User: The target is nuclease SbcCD subunit C from Cyanophyceae: MIFESLTLQNFGPYYGHHSLNLRPEGYRSIILIGGLNGGGKTTLVDALRLALYGHRAPIDRRRSLAYADFLAQCVNTHAAPKDSAAVELTFERVIYISGIEKLGQVRVRRTWQRGRKDTLTV
The starting design is a 67-residue minibinder: QRRASIIGAFSSKNPELIRLARETTEAANRGDYRRAERLLARFQRVARELKERGDPDDSYDLLYSHD

This is the structural model for those sequences.
């Protein structure tokens, strides 16, 4: 699995629309993201896990919260009460068509409002 | 050859950690994966040491994608 992009809408500390290019120059992607300002960057890893695994995502920040309550906590504080949040991940994976190895592209998007479970689009 | 992604995120004031993160990513972008892996190992060692000191401003998380 080779990640291509991560897109956030109103997620964690990220207000509005944010897109991150994860595409590698070669065969592997090794990306370390961070800086001086707090834990906002580890939220990007939470977004990756949430996009991939949904309610099964192993996210330490969730603790014992119900999934819908966790999702509500993830909505950016500047988002209006009815605004949606979203996480979207695009990636390449190996697929087999008639015994031939090919690269398939996948887009996984999860969207939700406070107090509701997410809607998955593949 | 297996295709995998490694995505890490961190927050720290430590200049060595910041430098190692930049250099690791730059080495991988050039295709120098041997160097990138050595730098990643050093990054993880420094990050673990900072976490053991308990500075509340330090955080670190890493995701490995597998086939």
């Amino acid at each position: 699995m080779i990640f291509e992009s991560l897109t956030l809408q109103n997620f964690g500390p990220y207000y509005g629309h944010h897109s991150l290019n994860l595409r590698p120059e070669g065969y592997r992607s090794i990306i370390l993201i961070g800086g001086l300002n707090g834990g906002g960057k580890t939220t990007l890893v939470d977004a990756l896990r949430l996009a991939l695994y949904g309610h099964r995502a192993p996210i330490d920040r969730r603790r014992s919260l119900a999934y819908a309550d966790f999702l509500a906590q993830c909505v950016n504080t500047h988002a209006a009460p009815k605004d949606s949040a979203a996480v979207e991940l695009t990636f390449e994976r190996v697929i087999y068509i008639s015994g031939i190895e090919k690269l398939g592209q996948v887009r996984v998007r999860r969207t939700w409002q406070r107090g509701r479970k997410d809607t998955l689009t593949v | 050859q297996r295709r995998a992604s490694i995505i890490g995120a961190f927050s720290s004031k430590n200049p060595e950690l910041i430098r190692l993160a930049r250099e690791t990513t730059e080495a991988a972008n050039r295709g120098d994966y041997r160097r990138a892996e050595r730098l990643l190992a050093r990054f993880q060692r420094v990050a673990r040491e900072l976490k053991e000191r308990g500075d509340p401003d330090d955080s670190y998380d890493l995701l490995y994608s597998h086939d």
Every structure and outcome discussed here is computed, not measured, so experiments could show different binding. Step 1 makes two mutations in the binder's first strand, A4S and S11D. What do the old residues do, and what changes?

Expert: A4 lies near the target's M1, I2, R28 and S29 with very little contact, and S11 packs against the target's G38. With both mutations, predicted binding is stronger, so S4 and D11 enter the working design. S4 now hydrogen-bonds to the target's R28 and pairs with S29 backbone to backbone. The side chain of D11 hydrogen-bonds to the backbone of K41 and packs on G39 and K41. A likely reason is that two polar groups find partners where there was little before, though the step can't say which mutation matters more.

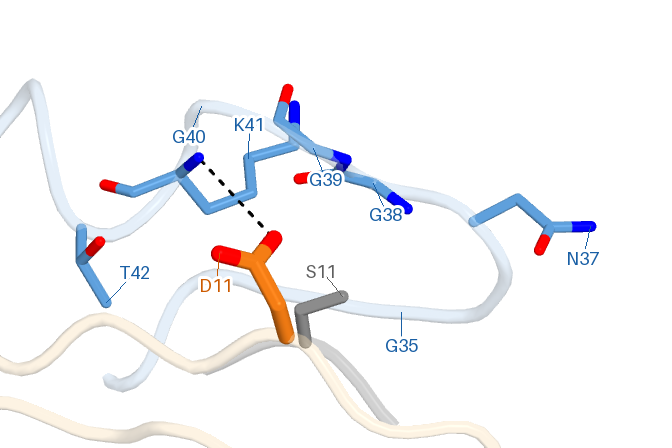
Close-up of S11D, with the old side chain gray, the new one orange and target residues including G38, G39 and K41 blue. The close-ups each come from a single predicted structure, whose polar contacts are dashed; the discussion ignores those that don't recur across predictions.

User: Step 2 moves to helix 2 with Y33F and L40Q. What is at stake there?

Expert: Y33 packs on the target's Y27 and R28, and its side chain hydrogen-bonds to the backbone of Y27. L40 packs on the target's L32. Predicted affinity is much lower with the pair, and the working design keeps Y33 and L40. The model no longer places the binder with confidence, so there are no new contacts to read. Probably both changes hurt: F has no hydroxyl to replace Y33's hydrogen bond, and Q puts a polar group against a greasy leucine. The two effects aren't separated.

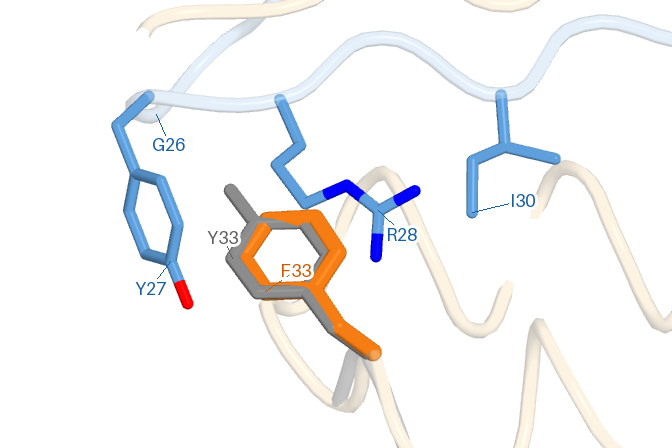
Close-up of Y33F laid onto the earlier design's pose, near the target's Y27 and R28.

User: Step 3 returns to strand 1 with S4D and A9Q. What do S4 and A9 contribute beforehand?

Expert: S4 has its hydrogen bond to the target's R28 and its backbone pairing with S29, while A9 merely packs on K41. Predicted binding is stronger again, and D4 and Q9 are carried forward. D4 keeps the backbone pairing and forms a salt bridge with R28. Q9 packs on T42 and L44, and its side chain hydrogen-bonds to the backbone of T43, L44 and V45. Some contacts disappear: D11's hydrogen bond to K41, K13's packing on L36 and D67's hydrogen bond to M1. The inference is that a charge facing R28 and a longer polar side chain at position 9 outweigh those losses.

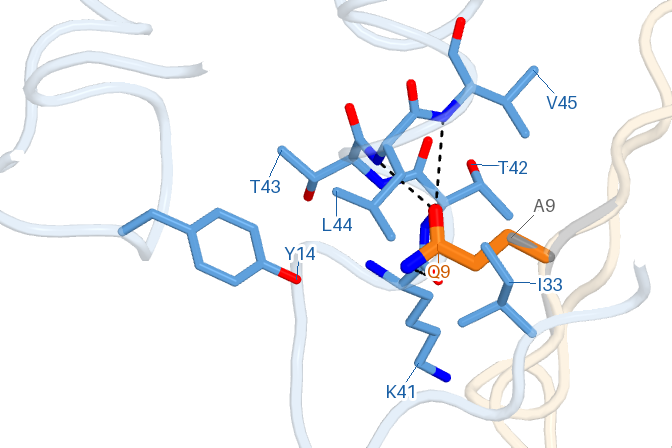
Close-up of A9Q, with target residues T42, T43, L44 and V45 among those drawn.

User: Step 4 combines D4S with S65V. What would each replace?

Expert: D4 holds the salt bridge to the target's R28. S65, in the loop near the binder's end, packs on M1 and F3 and hydrogen-bonds through its side chain to the backbone of M1. The result is a large drop in predicted affinity, and the working design stays as it is. No reliable pose comes out of the model. Serine has no charge to offer R28, and valine can't make S65's side-chain hydrogen bond; either loss, or both, may be responsible.

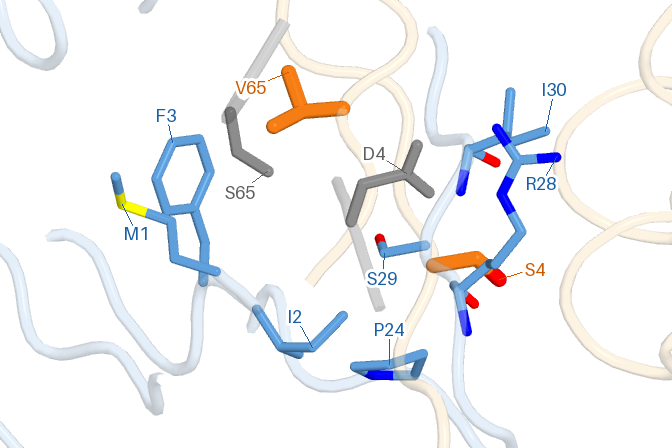
Close-up of D4S and S65V laid onto the earlier design's pose, with the target's M1, F3 and R28 among the residues drawn.

User: In step 5, S65V comes with S5Q instead. What does S5 do?

Expert: S5 sits in strand 1, pairs backbone to backbone with the target's M1, packs on F3 and uses its side chain to hydrogen-bond to F3's backbone. S65 has the M1 and F3 contacts already described. Predicted binding is much weaker, and neither mutation is kept. Again the binder can't be placed confidently. The loss of S65's hydroxyl is one plausible cause and the larger side chain at position 5 another, but this pair can't tell them apart.

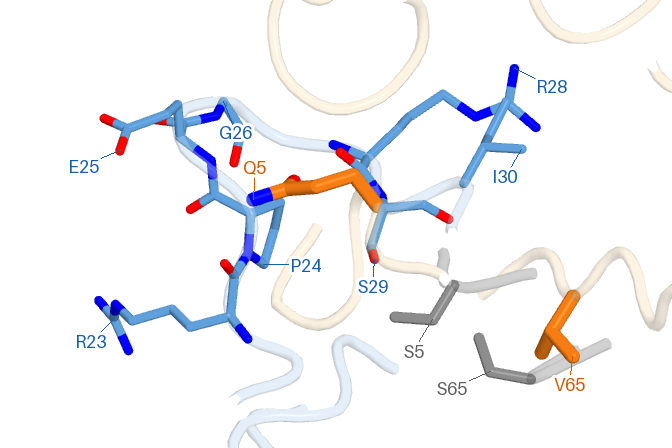
Close-up of S5Q and S65V laid onto the earlier design's pose, beside target residues including S29 and I30.

User: Step 6 pairs D11E with E37R. One keeps its charge and the other reverses it. What are they touching?

Expert: D11 now has only slight contact with the target's G35, N37, G38 and K41. E37, in helix 2, forms a salt bridge with R28. Predicted affinity falls a long way, so D11 and E37 remain. Here a pose does survive: E11 packs on G40, while R37 makes only a glancing contact with I30. Also gone are D4's salt bridge with R28, Q1's packing on Y27 and R3's backbone pairing with M1. The likelier culprit is E37R, which swaps an attractive charge near R28 for a repulsive one, although D11E isn't cleared.

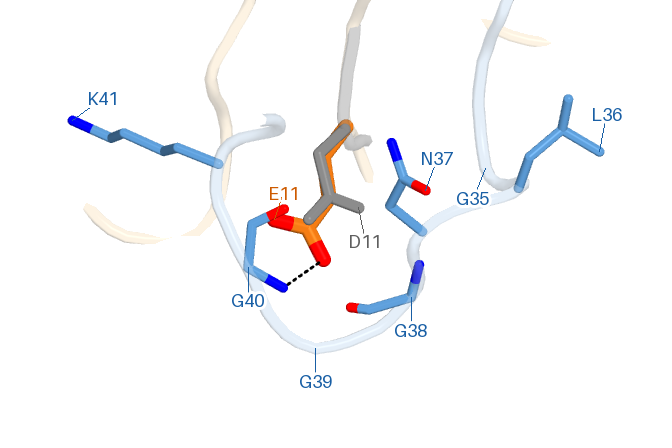
Close-up of D11E, with the target's glycine-rich loop, G38 to G40, and K41 among the residues drawn.

User: Step 7 has Q9A, which restores the starting residue, and T25V in helix 1. What do Q9 and T25 hold?

Expert: Q9 has its packing on T42 and L44 and its hydrogen bonds to the backbone of T43, L44 and V45. T25 packs on the target's I31 and hydrogen-bonds through its side chain to the backbone of L32. Predicted binding becomes far weaker, and Q9 and T25 stay. The model loses its confident placement. Both replacements lack the polar group that makes those hydrogen bonds, which is a reasonable explanation for the drop, shared between them in unknown proportion.

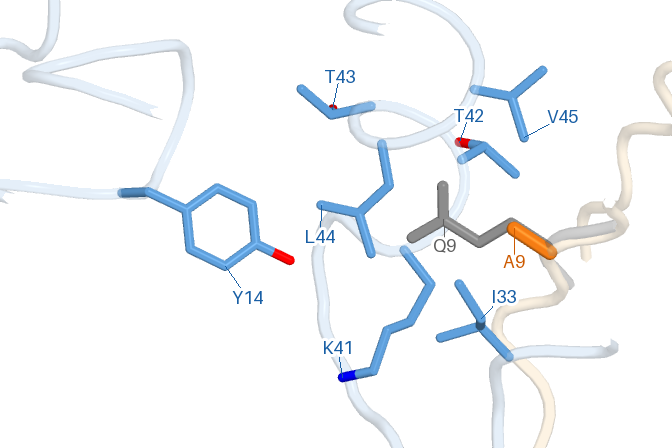
Close-up of Q9A, facing target residues T42 to V45.

User: Step 8 tries a larger residue at the same helix position, T25F, along with K13M. Does K13 matter at this stage?

Expert: K13, in a loop, has no steady contact with the target in the working design. T25 still has I31 and the backbone of L32. The pair gives a much lower predicted affinity and is dropped. With no dependable pose, the new contacts are unknown. Because K13 touches so little, T25F is the more natural suspect: phenylalanine is much bulkier than threonine and can't form its hydrogen bond.

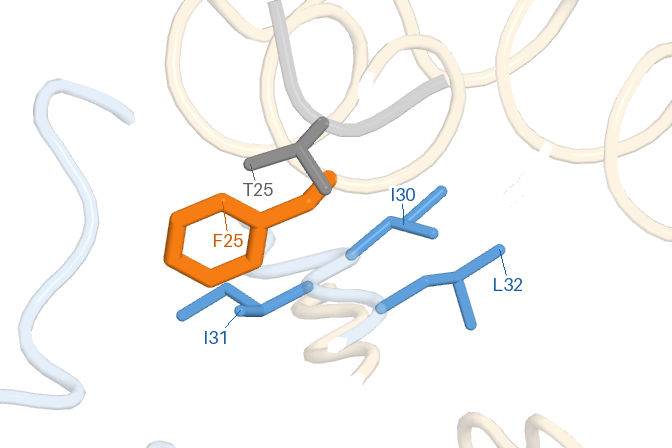
Close-up of T25F laid onto the earlier design's pose, beside the target's I30, I31 and L32.

User: Step 9 brings D4S back, now with L63I, a swap between two greasy residues. Where is L63?

Expert: L63 is in the binder's second strand, packing on the target's F3, L48 and R49, and D4 has its salt bridge to R28. Predicted binding drops sharply, leaving the working design unchanged. The model offers no trustworthy placement. Losing D4's charge is a plausible contributor. Isoleucine is as greasy as leucine but shaped differently, so whether L63I does harm remains open.

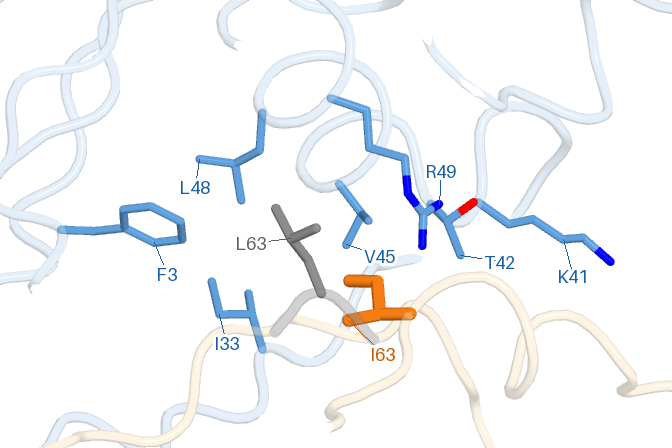
Close-up of L63I laid onto the earlier design's pose, with the target's F3, L48 and R49 among the residues drawn.

User: Step 10 joins two mutations already seen in other pairs, T25V and S65V. What do they have in common?

Expert: Each removes a side-chain hydroxyl that hydrogen-bonds to the target's backbone, T25's at L32 and S65's at M1. Predicted affinity is again much lower, and both old residues are retained. No confident pose emerges. The result fits the idea that these hydrogen bonds are worth keeping, but since both go at once, it doesn't rank them.

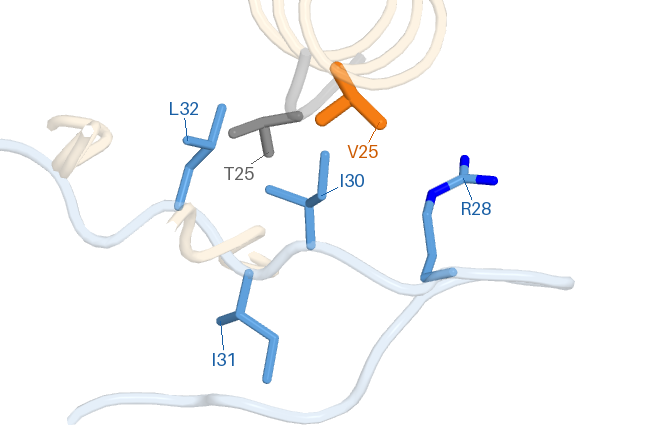
Close-up of T25V, with the target's I31 and L32 among the residues drawn.

User: Step 11 tests S5Q with a different partner, A28S in helix 1. What does A28 do?

Expert: A28 packs on the target's I30, while S5 makes its backbone pairing with M1 and its contacts with F3. Predicted binding is weaker, a clear drop but not among the largest, and the working design stands. This time the pose holds. Q5 still packs on F3 and hydrogen-bonds to the backbone of F3 and L22; S28 gains a hydrogen bond to I30's backbone. Yet the backbone pairings of R3 and S5 with M1 vanish, as do Y33's contacts with Y27. Perhaps the larger glutamine disturbs this edge, making the new hydrogen bonds a poor trade.

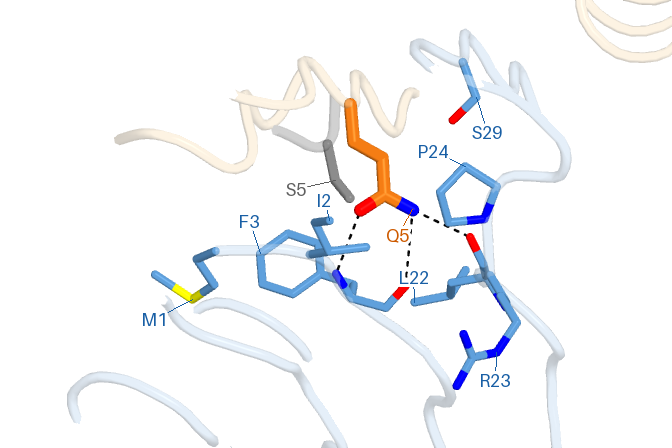
Close-up of S5Q, with the target's M1, F3 and L22 among the residues drawn.

User: Step 12 places D4S beside L40F. Position 40 gets a bigger greasy residue here, so what happens?

Expert: L40 packs on the target's L32, and D4 bridges to R28. Predicted affinity is far lower, so D4 and L40 stay. F40 does reach both I30 and L32, and S4 pairs with the backbone of Y27 and S29. What goes missing is the salt bridge to R28, the backbone pairings of R3 and S5 with M1, and S5's hydrogen bond to F3. Extra greasy contact evidently doesn't make up for these losses, and the missing charge at position 4 is a likely part of the reason.

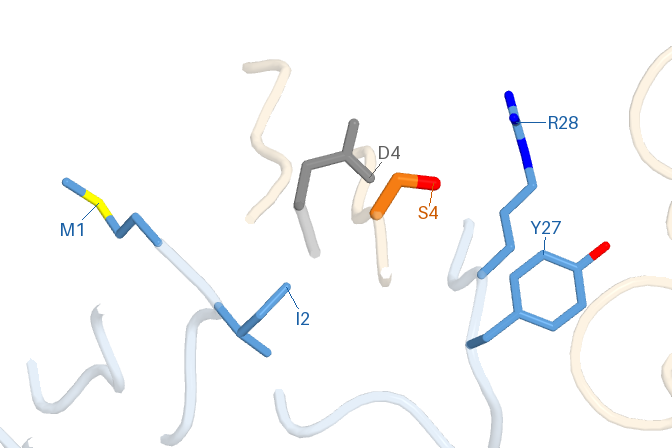
Close-up of D4S, with the target's Y27 and R28 among the residues drawn.

User: Step 13 changes I6E and D11G, both in strand 1. What surrounds I6?

Expert: I6 pairs backbone to backbone with the target's S29 and I31, and its side chain packs on I30. D11 has only its light contacts around G35 to K41. Predicted binding is much weaker, and neither change is adopted. The binder's placement becomes uncertain. I6E looks the more damaging, since it sets a charge against a greasy isoleucine, though D11G could add to the harm.

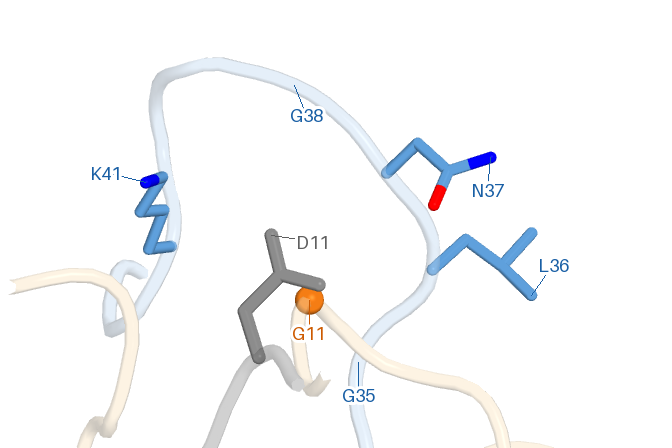
Close-up of D11G laid onto the earlier design's pose, near the target's G35, N37, G38 and K41.

User: Step 14 introduces R3I and F10S. What would the binder give up?

Expert: R3 forms a salt bridge with the target's E92, packs on I2 and L103, and pairs with M1's backbone. F10 packs on I33 and G34, with backbone pairing to I33 and G35. The pair brings a steep fall in predicted affinity, and the working design keeps R3 and F10. The model finds no secure pose. Isoleucine has no charge for E92, and serine is too small and polar to replace phenylalanine's packing, so both changes may contribute.

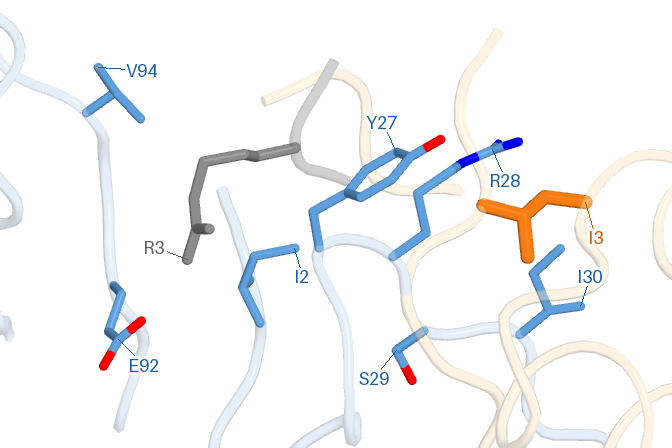
Close-up of R3I laid onto the earlier design's pose, with the target's I2 and E92 among the residues drawn.

User: Step 15 makes Q9F and N29H. Could an aromatic ring serve at position 9?

Expert: Q9 combines packing with hydrogen bonds to the backbone of T43, L44 and V45; N29, in helix 1, only grazes E25. With both mutations, predicted binding is far weaker, and Q9 and N29 remain. F9 packs on I33, K41, L44 and V45, and H29 packs on E25. D11 even regains its hydrogen bond to K41. However, Q9's hydrogen bonds are gone, along with D4's salt bridge to R28. Packing alone seems a poor substitute for glutamine's polar contacts.

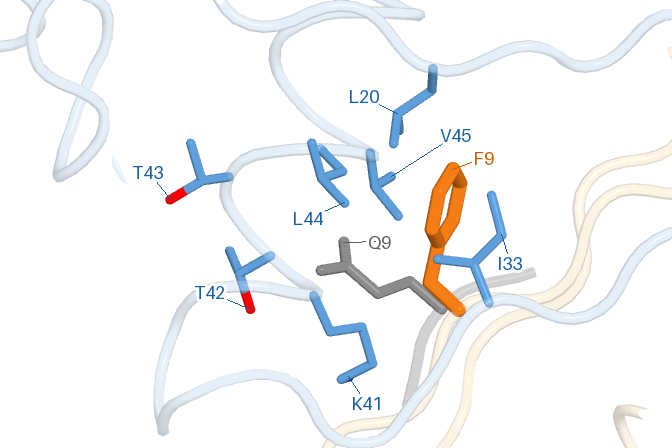
Close-up of Q9F, with the target's I33, K41, L44 and V45 among the residues drawn.

User: Step 16 is milder on paper: I6V and F10M, greasy for greasy. Do such small changes matter?

Expert: I6 packs on the target's I30 and F10 on I33 and G34, and both pair with the target's backbone. Predicted affinity still drops by a large margin, so I6 and F10 stay. There is no confident pose to examine. Valine is smaller than isoleucine, and methionine lacks an aromatic ring, but the contacts don't really explain so large a loss.

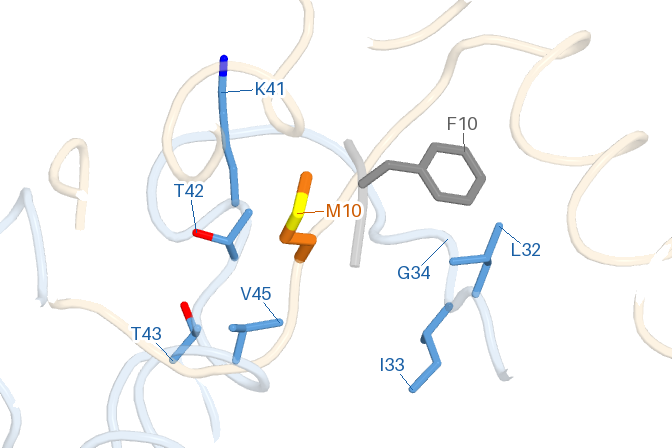
Close-up of F10M laid onto the earlier design's pose, with the target's I33 and G34 among the residues drawn.

User: Step 17 mutates N29D and D58A. Do these residues do much at the interface?

Expert: Very little: N29 grazes the target's E25, and D58, in a loop, has no steady target contact. Even so, predicted binding is much weaker, and the working design doesn't change. D29 only brushes E25 and G26, A58 touches nothing, and D4 loses both its salt bridge with R28 and its pairing with S29. A second negative charge near E25 may be unfavorable, but the direct contacts don't account for the size of the drop.

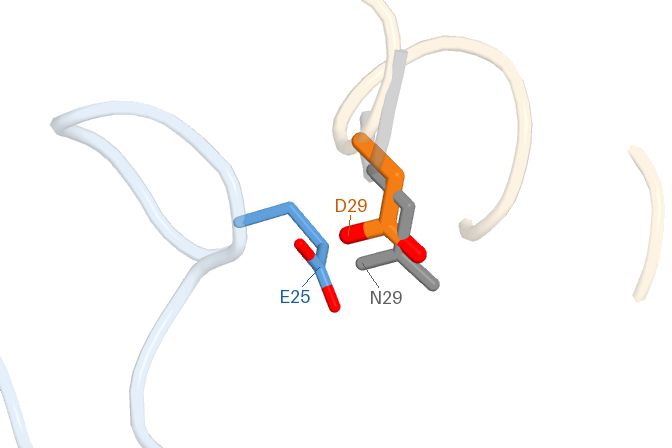
Close-up of N29D, beside the target's E25.

User: Step 18 has R2I and S65W. What is there before the change?

Expert: R2, in the opening loop, barely meets the target's Y27 and R28. S65 packs on M1 and F3 and hydrogen-bonds to M1's backbone. Predicted affinity is much lower, and R2 and S65 are kept. The model can't settle the binder in place. Tryptophan is far bulkier than serine, which may not suit this spot, but R2I could also play a part.

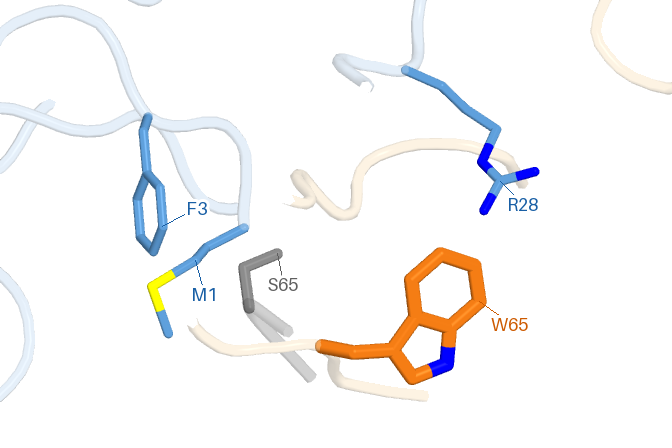
Close-up of S65W laid onto the earlier design's pose, beside the target's M1, F3 and R28.

User: Which design is best overall, and how does it differ from the start?

Expert: It is the working design from step 3, carrying A4D, A9Q and S11D. Its predicted binding is much stronger than the starting design's. Its sequence is: QRRDSIIGQFDSKNPELIRLARETTEAANRGDYRRAERLLARFQRVARELKERGDPDDSYDLLYSHD

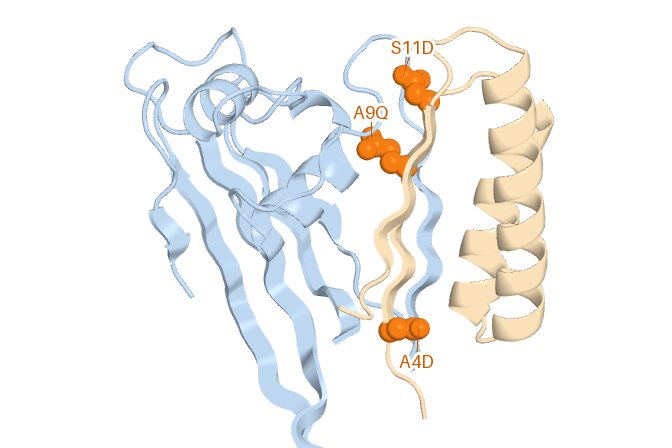
The whole final complex, with the target pale blue, the binder pale orange and the side chains that differ from the start shown as orange spheres.

User: What, then, does this target want from a binder?

Expert: The predictions favor a first strand that pairs with the target's edge from M1 to G35 and carries the right side chains. Position 4 favors a negative charge for R28: serine works in an earlier design, but each return to it comes with a large loss, always alongside another mutation. Position 9 favors glutamine, long and polar, over alanine or phenylalanine. R3 suits E92, small S5 suits F3, and I6 and F10 supply greasy packing that even similar residues don't replace in the one pair tried.

On the helices, the predictions favor keeping T25 for L32's backbone, Y33 for Y27, E37 for R28, and L40 against L32. In the loop near the end, S65 fits M1 and F3 better than valine or tryptophan appears to. D11 helps as part of its original pair, but its contacts later thin out, so its own value is unclear.

What to avoid is positive charge facing R28, charge against the greasy strand, and trading hydrogen bonds to the target's backbone for bulk. Most of these lessons come from paired mutations, so they are best held as likely rather than settled.